# Fitting a minibinder to a Streptomyces DUF5753 protein

A tryptophan sits on a strand at one edge of this site, offering a broad aromatic face and a hydrogen-bond donor. It belongs to our target, a DUF5753 domain-containing protein from Streptomyces, and the starting design is an 89-residue helical minibinder.

Target sequence: MSDEMAVIAARCRAEGGLTKATLGELREQLGYGKLGKWVLVEVAEAIKDAGLGYFPLAPLDPKHNETPRKEQSVWIFDASEGDLRCQVIEIVLDPRDYLDEDVRSILNGVAGGDSEALTAEQKLERIREIVSPDTSA

Starting design: QLAGMSEEEKEEIYDEFEMNFIDTIANGLKKAKSPEDLKELLEKALKMIIKFRKTMDEEDFEKFYEEFAEDIIIDVLLLIKKLERLQSQ

Predicted starting complex, target first:
Amino acid sequence: MSDEMAVIAARCRAEGGLTKATLGELREQLGYGKLGKWVLVEVAEAIKDAGLGYFPLAPLDPKHNETPRKEQSVWIFDASEGDLRCQVIEIVLDPRDYLDEDVRSILNGVAGGDSEALTAEQKLERIREIVSPDTSA
Amino acid sequence: QLAGMSEEEKEEIYDEFEMNFIDTIANGLKKAKSPEDLKELLEKALKMIIKFRKTMDEEDFEKFYEEFAEDIIIDVLLLIKKLERLQSQ
Repeated sequence: MSDEMAVIAARCRAEGGLTKATLGELREQLGYGKLGKWVLVEVAEAIKDAGLGYFPLAPLDPKHNETPRKEQSVWIFDASEGDLRCQVIEIVLDPRDYLDEDVRSILNGVAGGDSEALTAEQKLERIREIVSPDTSA
Repeated sequence: QLAGMSEEEKEEIYDEFEMNFIDTIANGLKKAKSPEDLKELLEKALKMIIKFRKTMDEEDFEKFYEEFAEDIIIDVLLLIKKLERLQSQ
């Protein structure tokens, strides 16, 4: 668990689950003065460790961003489990893993309120429906 | 679908998809009056993305996303924001 992105995470929650952050400020959260390729990798990992996601992917990918600049930015989003926003963003970021029925299930409220009443078996069944490799292939 | 096309022809297809995507959302937002209308619009938008993904191999998809992913995600998040606003009224 990382506290390094606590400021960004708090800002993200305060702004409705989506905020914009520059590479400069992200590296500062980790205590770095420069944007090297290892810093980009560590920033991306720290974002994920904080329960956040980011897009686009390229600014924090050393293969696609060989000359990182502090003014470059990414959007940061709350990647909390069960959040409609998170589920929808994951569909957009990697559509291969989803079918039309997955979309309908998510939007028809399978995620809303149900988790409060679900048994362990029901939670496992919902997880299988969302992440099944056979249905996502 | 994209197989056999030049890179320039692929770029035209990407631009056309994004224009259609934006038009779909804009027109749907003008007509939407209830949370259910916005859920249906969001479902349509996500299905467009899933369908379009099937036309591309991994390399094409990565190129498409480098150029268009931010705009697509922002549009989808605006739909979610409006849905949340209507549900809270």

Every structure and binding change here is a computer prediction, with nothing measured in the lab.

That tryptophan is W75. Beyond it lies a greasy helical surface formed by the target's V88, I89, I91, V92, L93, V103 and L107, bordered by R85, R96 and R104. The binder lays its second and third helices across this surface. Each candidate mutates the best design so far and is compared with it.

## The binder's second and third helices

Now, when it comes to L46V with E70Y, predicted binding gets far worse. Binder L46 on helix 2 nestles against target V88, I91 and V103, while E70 on helix 3 hydrogen-bonds to target W75. The candidate has no reliable pose. Valine may leave a cavity, or tyrosine may fit poorly beside the tryptophan, but the pair cannot tell us which.

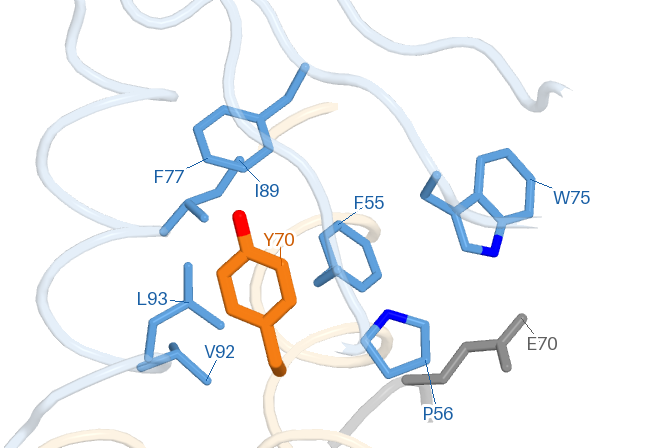
E70Y laid onto the earlier pose near target F55, P56 and W75, with the old side chain gray, the new one orange and target residues blue. Only one of the repeated predictions is pictured each time, with dashes for its possible hydrogen bonds; only those that persist from model to model count as bonds in the text.

Consider P35I. Relative to the best design so far, predicted affinity is raised. The proline, on helix 2, makes no lasting contact, whereas isoleucine rests against target G112. Binder K39 also gains hydrogen bonds to the backbone of target L107 and V110, although E43 loses its salt bridge to target R104 and E70 its bond to W75. Glycine leaves its backbone exposed, so a nonpolar side chain plausibly helps cover this loop. P35I is carried forward.

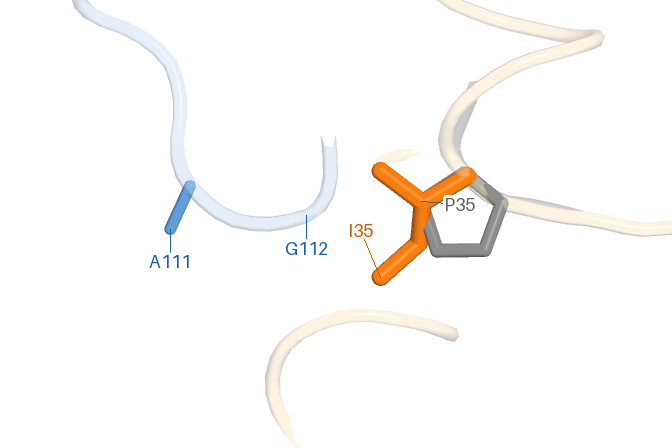
P35I beside target A111 and G112, with the old binder laid onto the new pose.

It would seem that E59D leaves predicted affinity about where it was. Neither acid at this helix 3 position keeps a contact with the target, so shortening the side chain probably matters little. E59 stays.

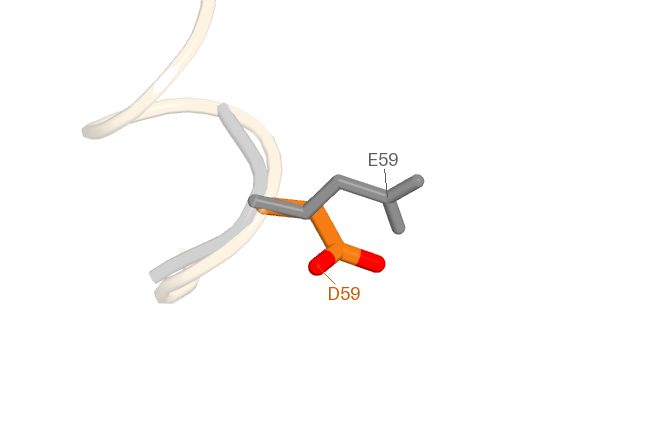
E59D, with no target residue close enough to draw.

Introducing K39L and I72L into the binder lowers its predicted affinity. L39 leans on target V110 and A111 but cannot replace the lysine's hydrogen bonds to the backbone. On helix 3, L72 only grazes target V92, which isoleucine packs against, and I35 also loses G112. Either mutation could be responsible, and both are dropped.

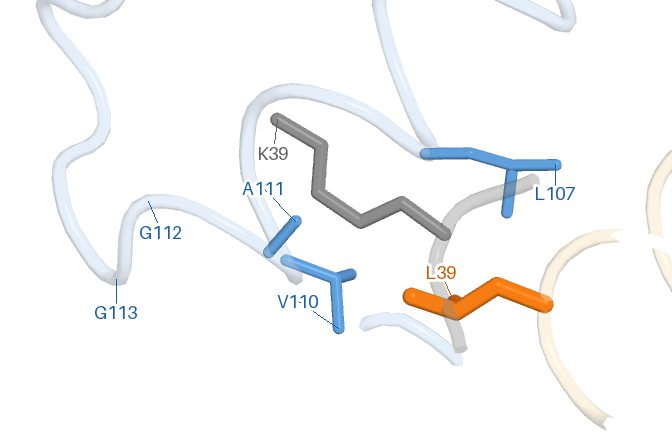
K39L beside target L107 and the V110 to G113 loop.

## Around the target's P95 and R96

Under I50A and F61Y, modelled binding is far worse, and no dependable pose emerges. In the best design so far, binder I50 fits against target I91, Y98 and L99, and F61 against P95 and R96. Alanine removes much of a hydrophobic anchor, while tyrosine adds a hydroxyl that may be awkward to bury. Their effects cannot be separated.

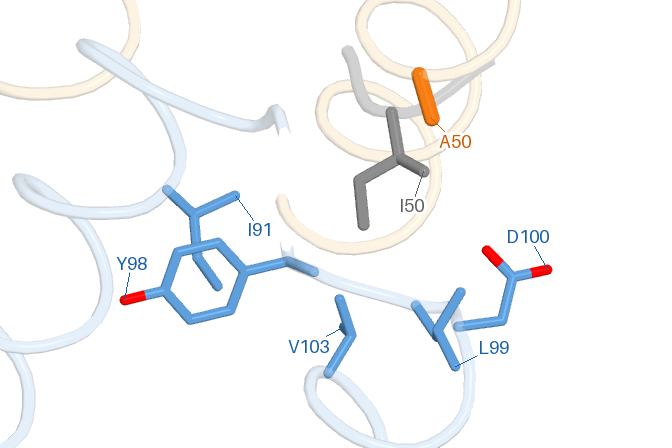
I50A laid onto the earlier pose, among target I91, Y98, L99 and V103.

Where E62R and L83I are made, predicted affinity falls sharply, again without a trustworthy pose. Binder E62 forms a salt bridge with target R96, so arginine could turn attraction into repulsion. Farther along helix 3, L83 only brushes target L84 and V110. The charge reversal is a tempting explanation, but it is not tested alone.

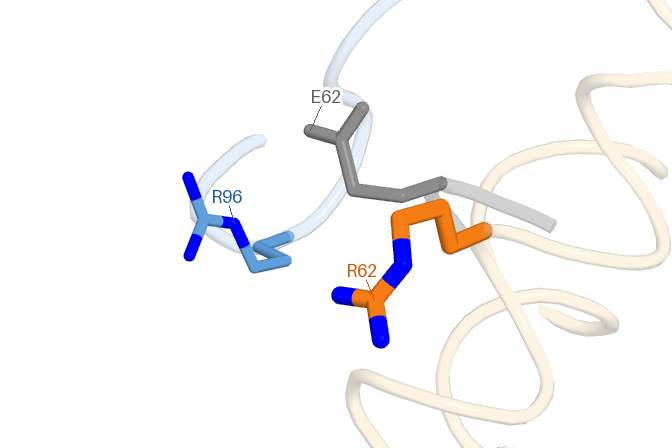
E62R beside target R96.

As for R53D, predicted binding gets far worse. Binder R53, on helix 2, lies against target P95 and R96. An acid might seem a natural partner for R96, yet the candidate finds no convincing pose. Aspartate is short, charged and poor at forming helices, and may be a bad neighbor for the nonpolar proline ring.

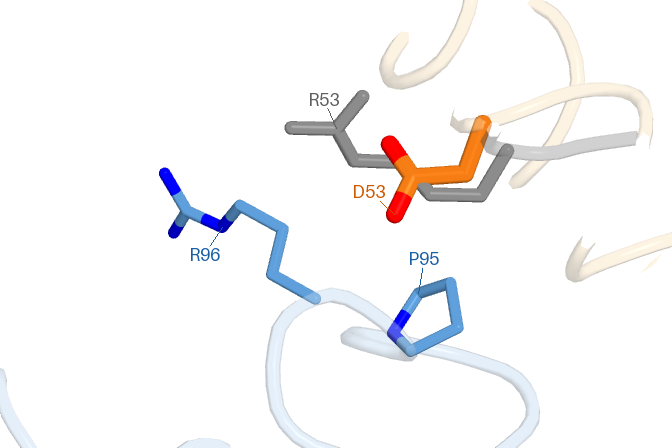
R53D laid onto the earlier pose, beside target P95 and R96.

Consider A69Y on helix 3. The binder's computed affinity is lowered. Alanine hardly reaches target V92, and tyrosine does pack against it. Meanwhile binder I50, F61 and Y65 lose contacts with target L99, R96 and P95 respectively, and the E43 salt bridge and E70 hydrogen bond return. The bulky ring may shift the helices, though the contacts give no clear cause. A69 stays.

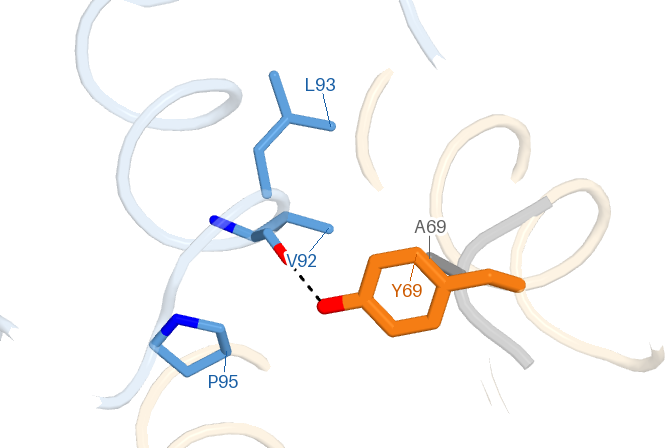
A69Y near target V92, L93 and P95, with the old binder laid onto the new pose.

## Beside the target's glycine-rich loop

It would seem that E36P leaves predicted affinity far lower. Binder E36 sits near target D114, a like charge, so removing the acid looks attractive. But the candidate cannot be placed with confidence. Proline lacks a backbone hydrogen-bond donor and may distort helix 2 right beside I35.

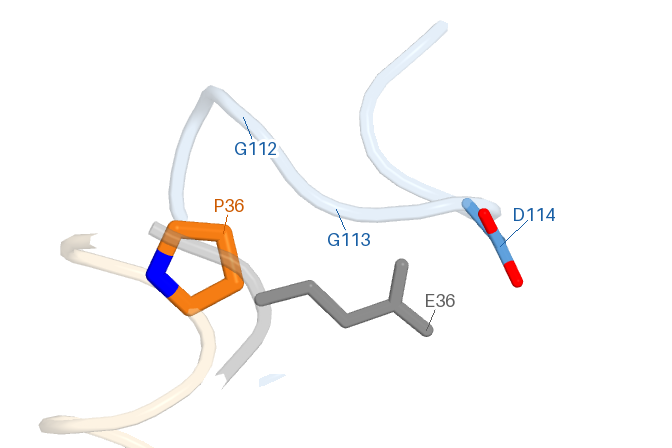
E36P laid onto the earlier pose, near target G112, G113 and D114.

Introducing L83H greatly lowers the binder's predicted affinity and leaves its pose uncertain. The leucine's light touch on target L84 and V110 hardly explains so large a loss. A polar ring may suit this nonpolar spot poorly, or disturb the binder's own packing.

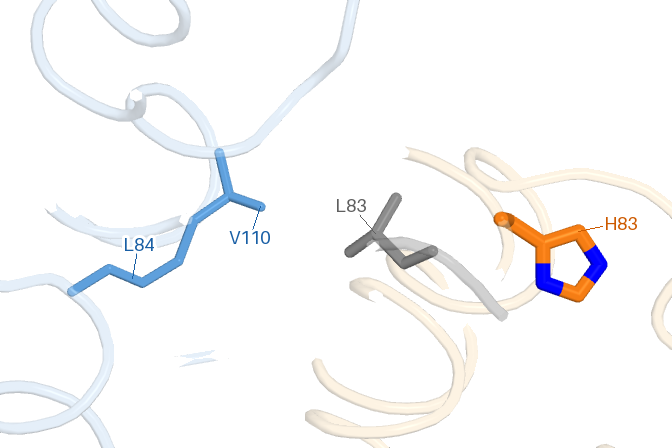
L83H beside target L84 and V110.

Under L83V, modelled binding is also far worse, with no settled pose. Valine is nonpolar, so polarity alone cannot explain this position. Histidine, valine and the earlier isoleucine (paired with E62R) all fare badly, suggesting that leucine's shape or its preference for helices matters. L83 stays.

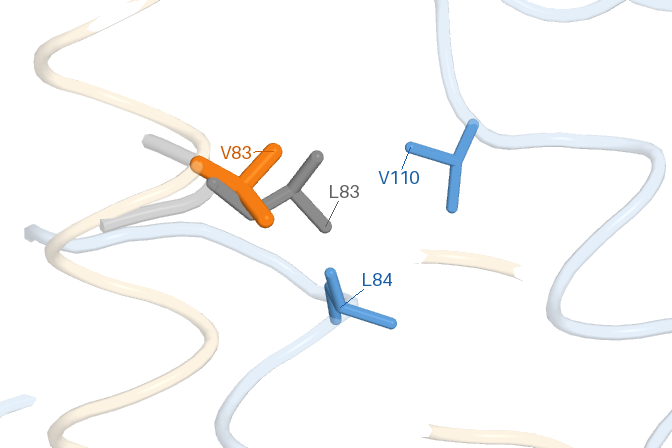
L83V laid onto the earlier pose, beside target L84 and V110.

## The middle of helix 3

Where A69Q and I74L are made, predicted affinity climbs steeply. Q69 goes beyond alanine's faint contact with target V92, packing against P56 and L93 and hydrogen-bonding to the backbone of L57. L74 meets target F55 and W75, where isoleucine has no steady partner. Binder E62 also reaches target H64, and E70 regains its bond to W75.

A flexible amide suits exposed backbone, and leucine suits aromatic faces, so both may contribute, though neither is tested alone. Several shifts elsewhere match those under A69Y, which makes the new local contacts the likelier explanation. Both mutations join P35I in the best design so far.

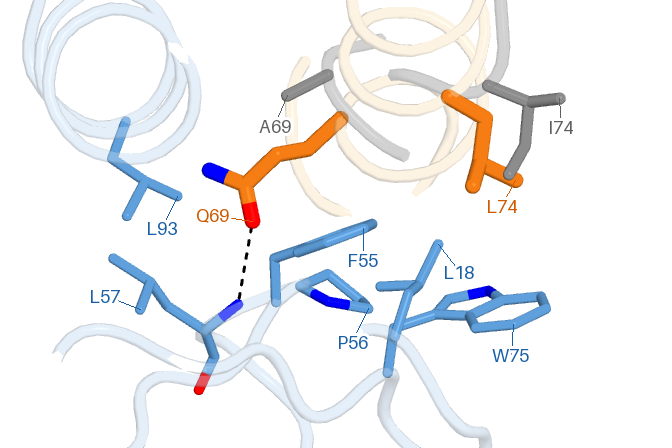
A69Q and I74L near target F55, P56, L57, W75 and L93, with the old binder laid onto the new pose.

Now, with V76L, predicted binding gets better. Both side chains pack against target V88, while binder I49 loses target V92 and Y65 loses L93, so the contacts do not explain the gain. Leucine may fill the space more snugly or steady the helix better than valine. V76L is kept.

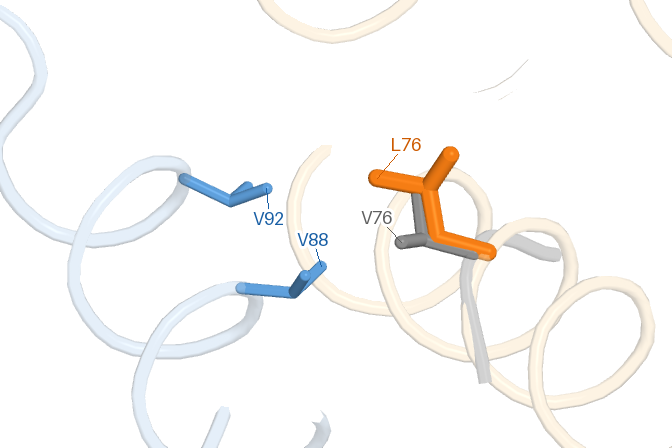
V76L beside target V88 and V92.

## The polar edges

Consider R53S. Against the best design so far, predicted affinity is neither clearly raised nor lowered. Serine still touches target P95, and its backbone hydrogen-bonds to R96. Binder K54 and M56 pick up bonds to target Y98 and R96, while E58 loses its salt bridge to R96. Arginine thus seems dispensable here, and the earlier loss may reflect aspartate itself, although the surrounding design has since changed. R53 stays.

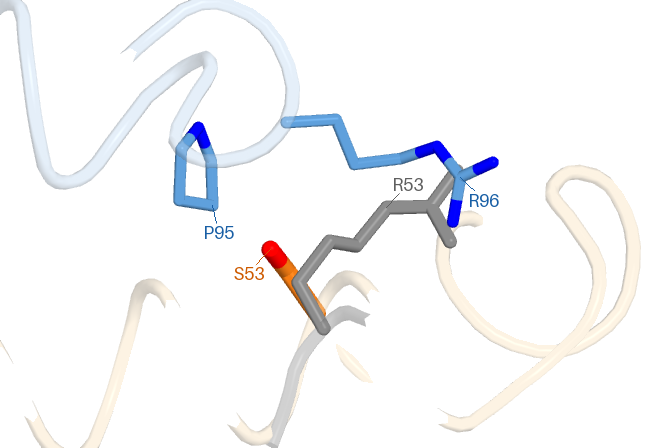
R53S beside target P95 and R96.

It would seem that K51R with Q87L leaves computed affinity roughly unchanged. On helix 2, R51 forms a salt bridge with target D100, where lysine has no regular partner. On helix 3, L87 gives up glutamine's hydrogen bond to the backbone of target A111 and only skims that loop. The effects may cancel, or both may be small. Neither mutation is kept.

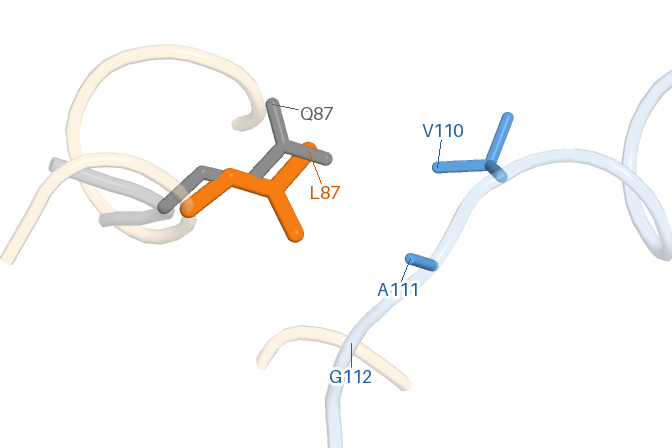
Q87L beside target V110, A111 and G112.

Introducing E58K keeps predicted affinity about level. The salt bridge to target R96 disappears and lysine finds no new partner, while binder Y65 gains packing and a hydrogen bond with target L93. That may compensate, or the salt bridge may simply be worth little. E58 stays.

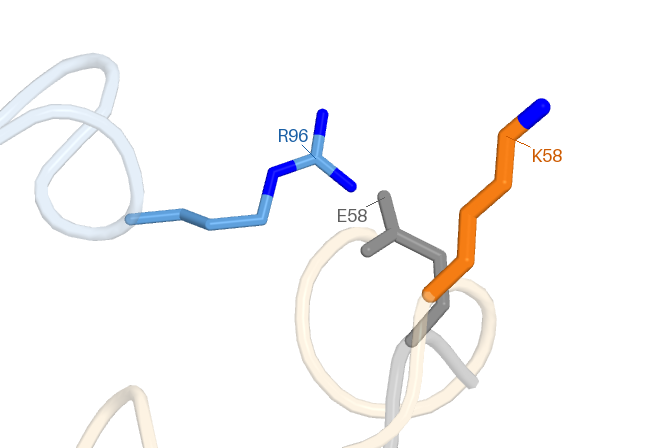
E58K near target R96.

## What this target wants

The best design overall carries P35I, A69Q, I74L and V76L. It has a confidently modelled interface and is predicted to bind far better than the start.

Final design: QLAGMSEEEKEEIYDEFEMNFIDTIANGLKKAKSIEDLKELLEKALKMIIKFRKTMDEEDFEKFYEEFQEDIILDLLLLIKKLERLQSQ

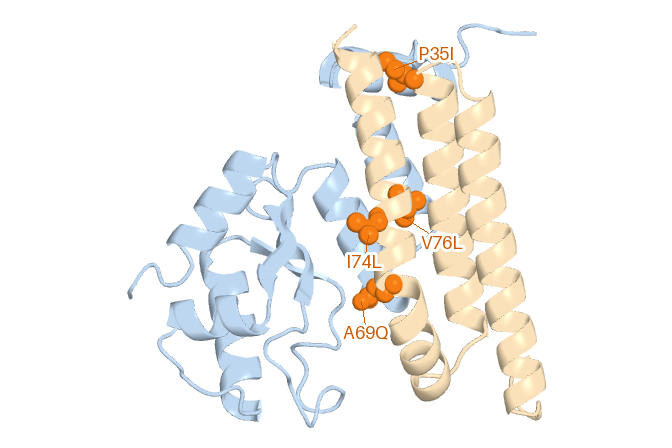
The final complex, with the target pale blue, the binder pale orange and side chains that differ from the start as orange spheres.

The predictions favor a broad hydrophobic core. Binder L42, L46 and I50 on helix 2, with I72, I73, L76, L77 and I80 on helix 3, cover the target's helical surface from L84 to L107 and reach its F55. At binder position 76, leucine is preferred to valine.

At one edge, they favor glutamine at binder position 69 together with leucine at 74, engaging the backbone of target L57 and the rings of F55 and W75, with E70 bonding to the tryptophan. At the other, they favor isoleucine at 35 against the glycine-rich loop, with K39 bonding to nearby target backbone and leucine retained at 83.

The predictions argue against proline at binder position 36, aspartate at 53, tyrosine at 69, and histidine or valine at 83. Shrinking L46 or I50 and replacing K39 also look risky, though each is tested only in a pair. Binder positions 58 and 59 appear more forgiving, and gaining or losing a salt bridge at the rim is a poor guide to predicted affinity.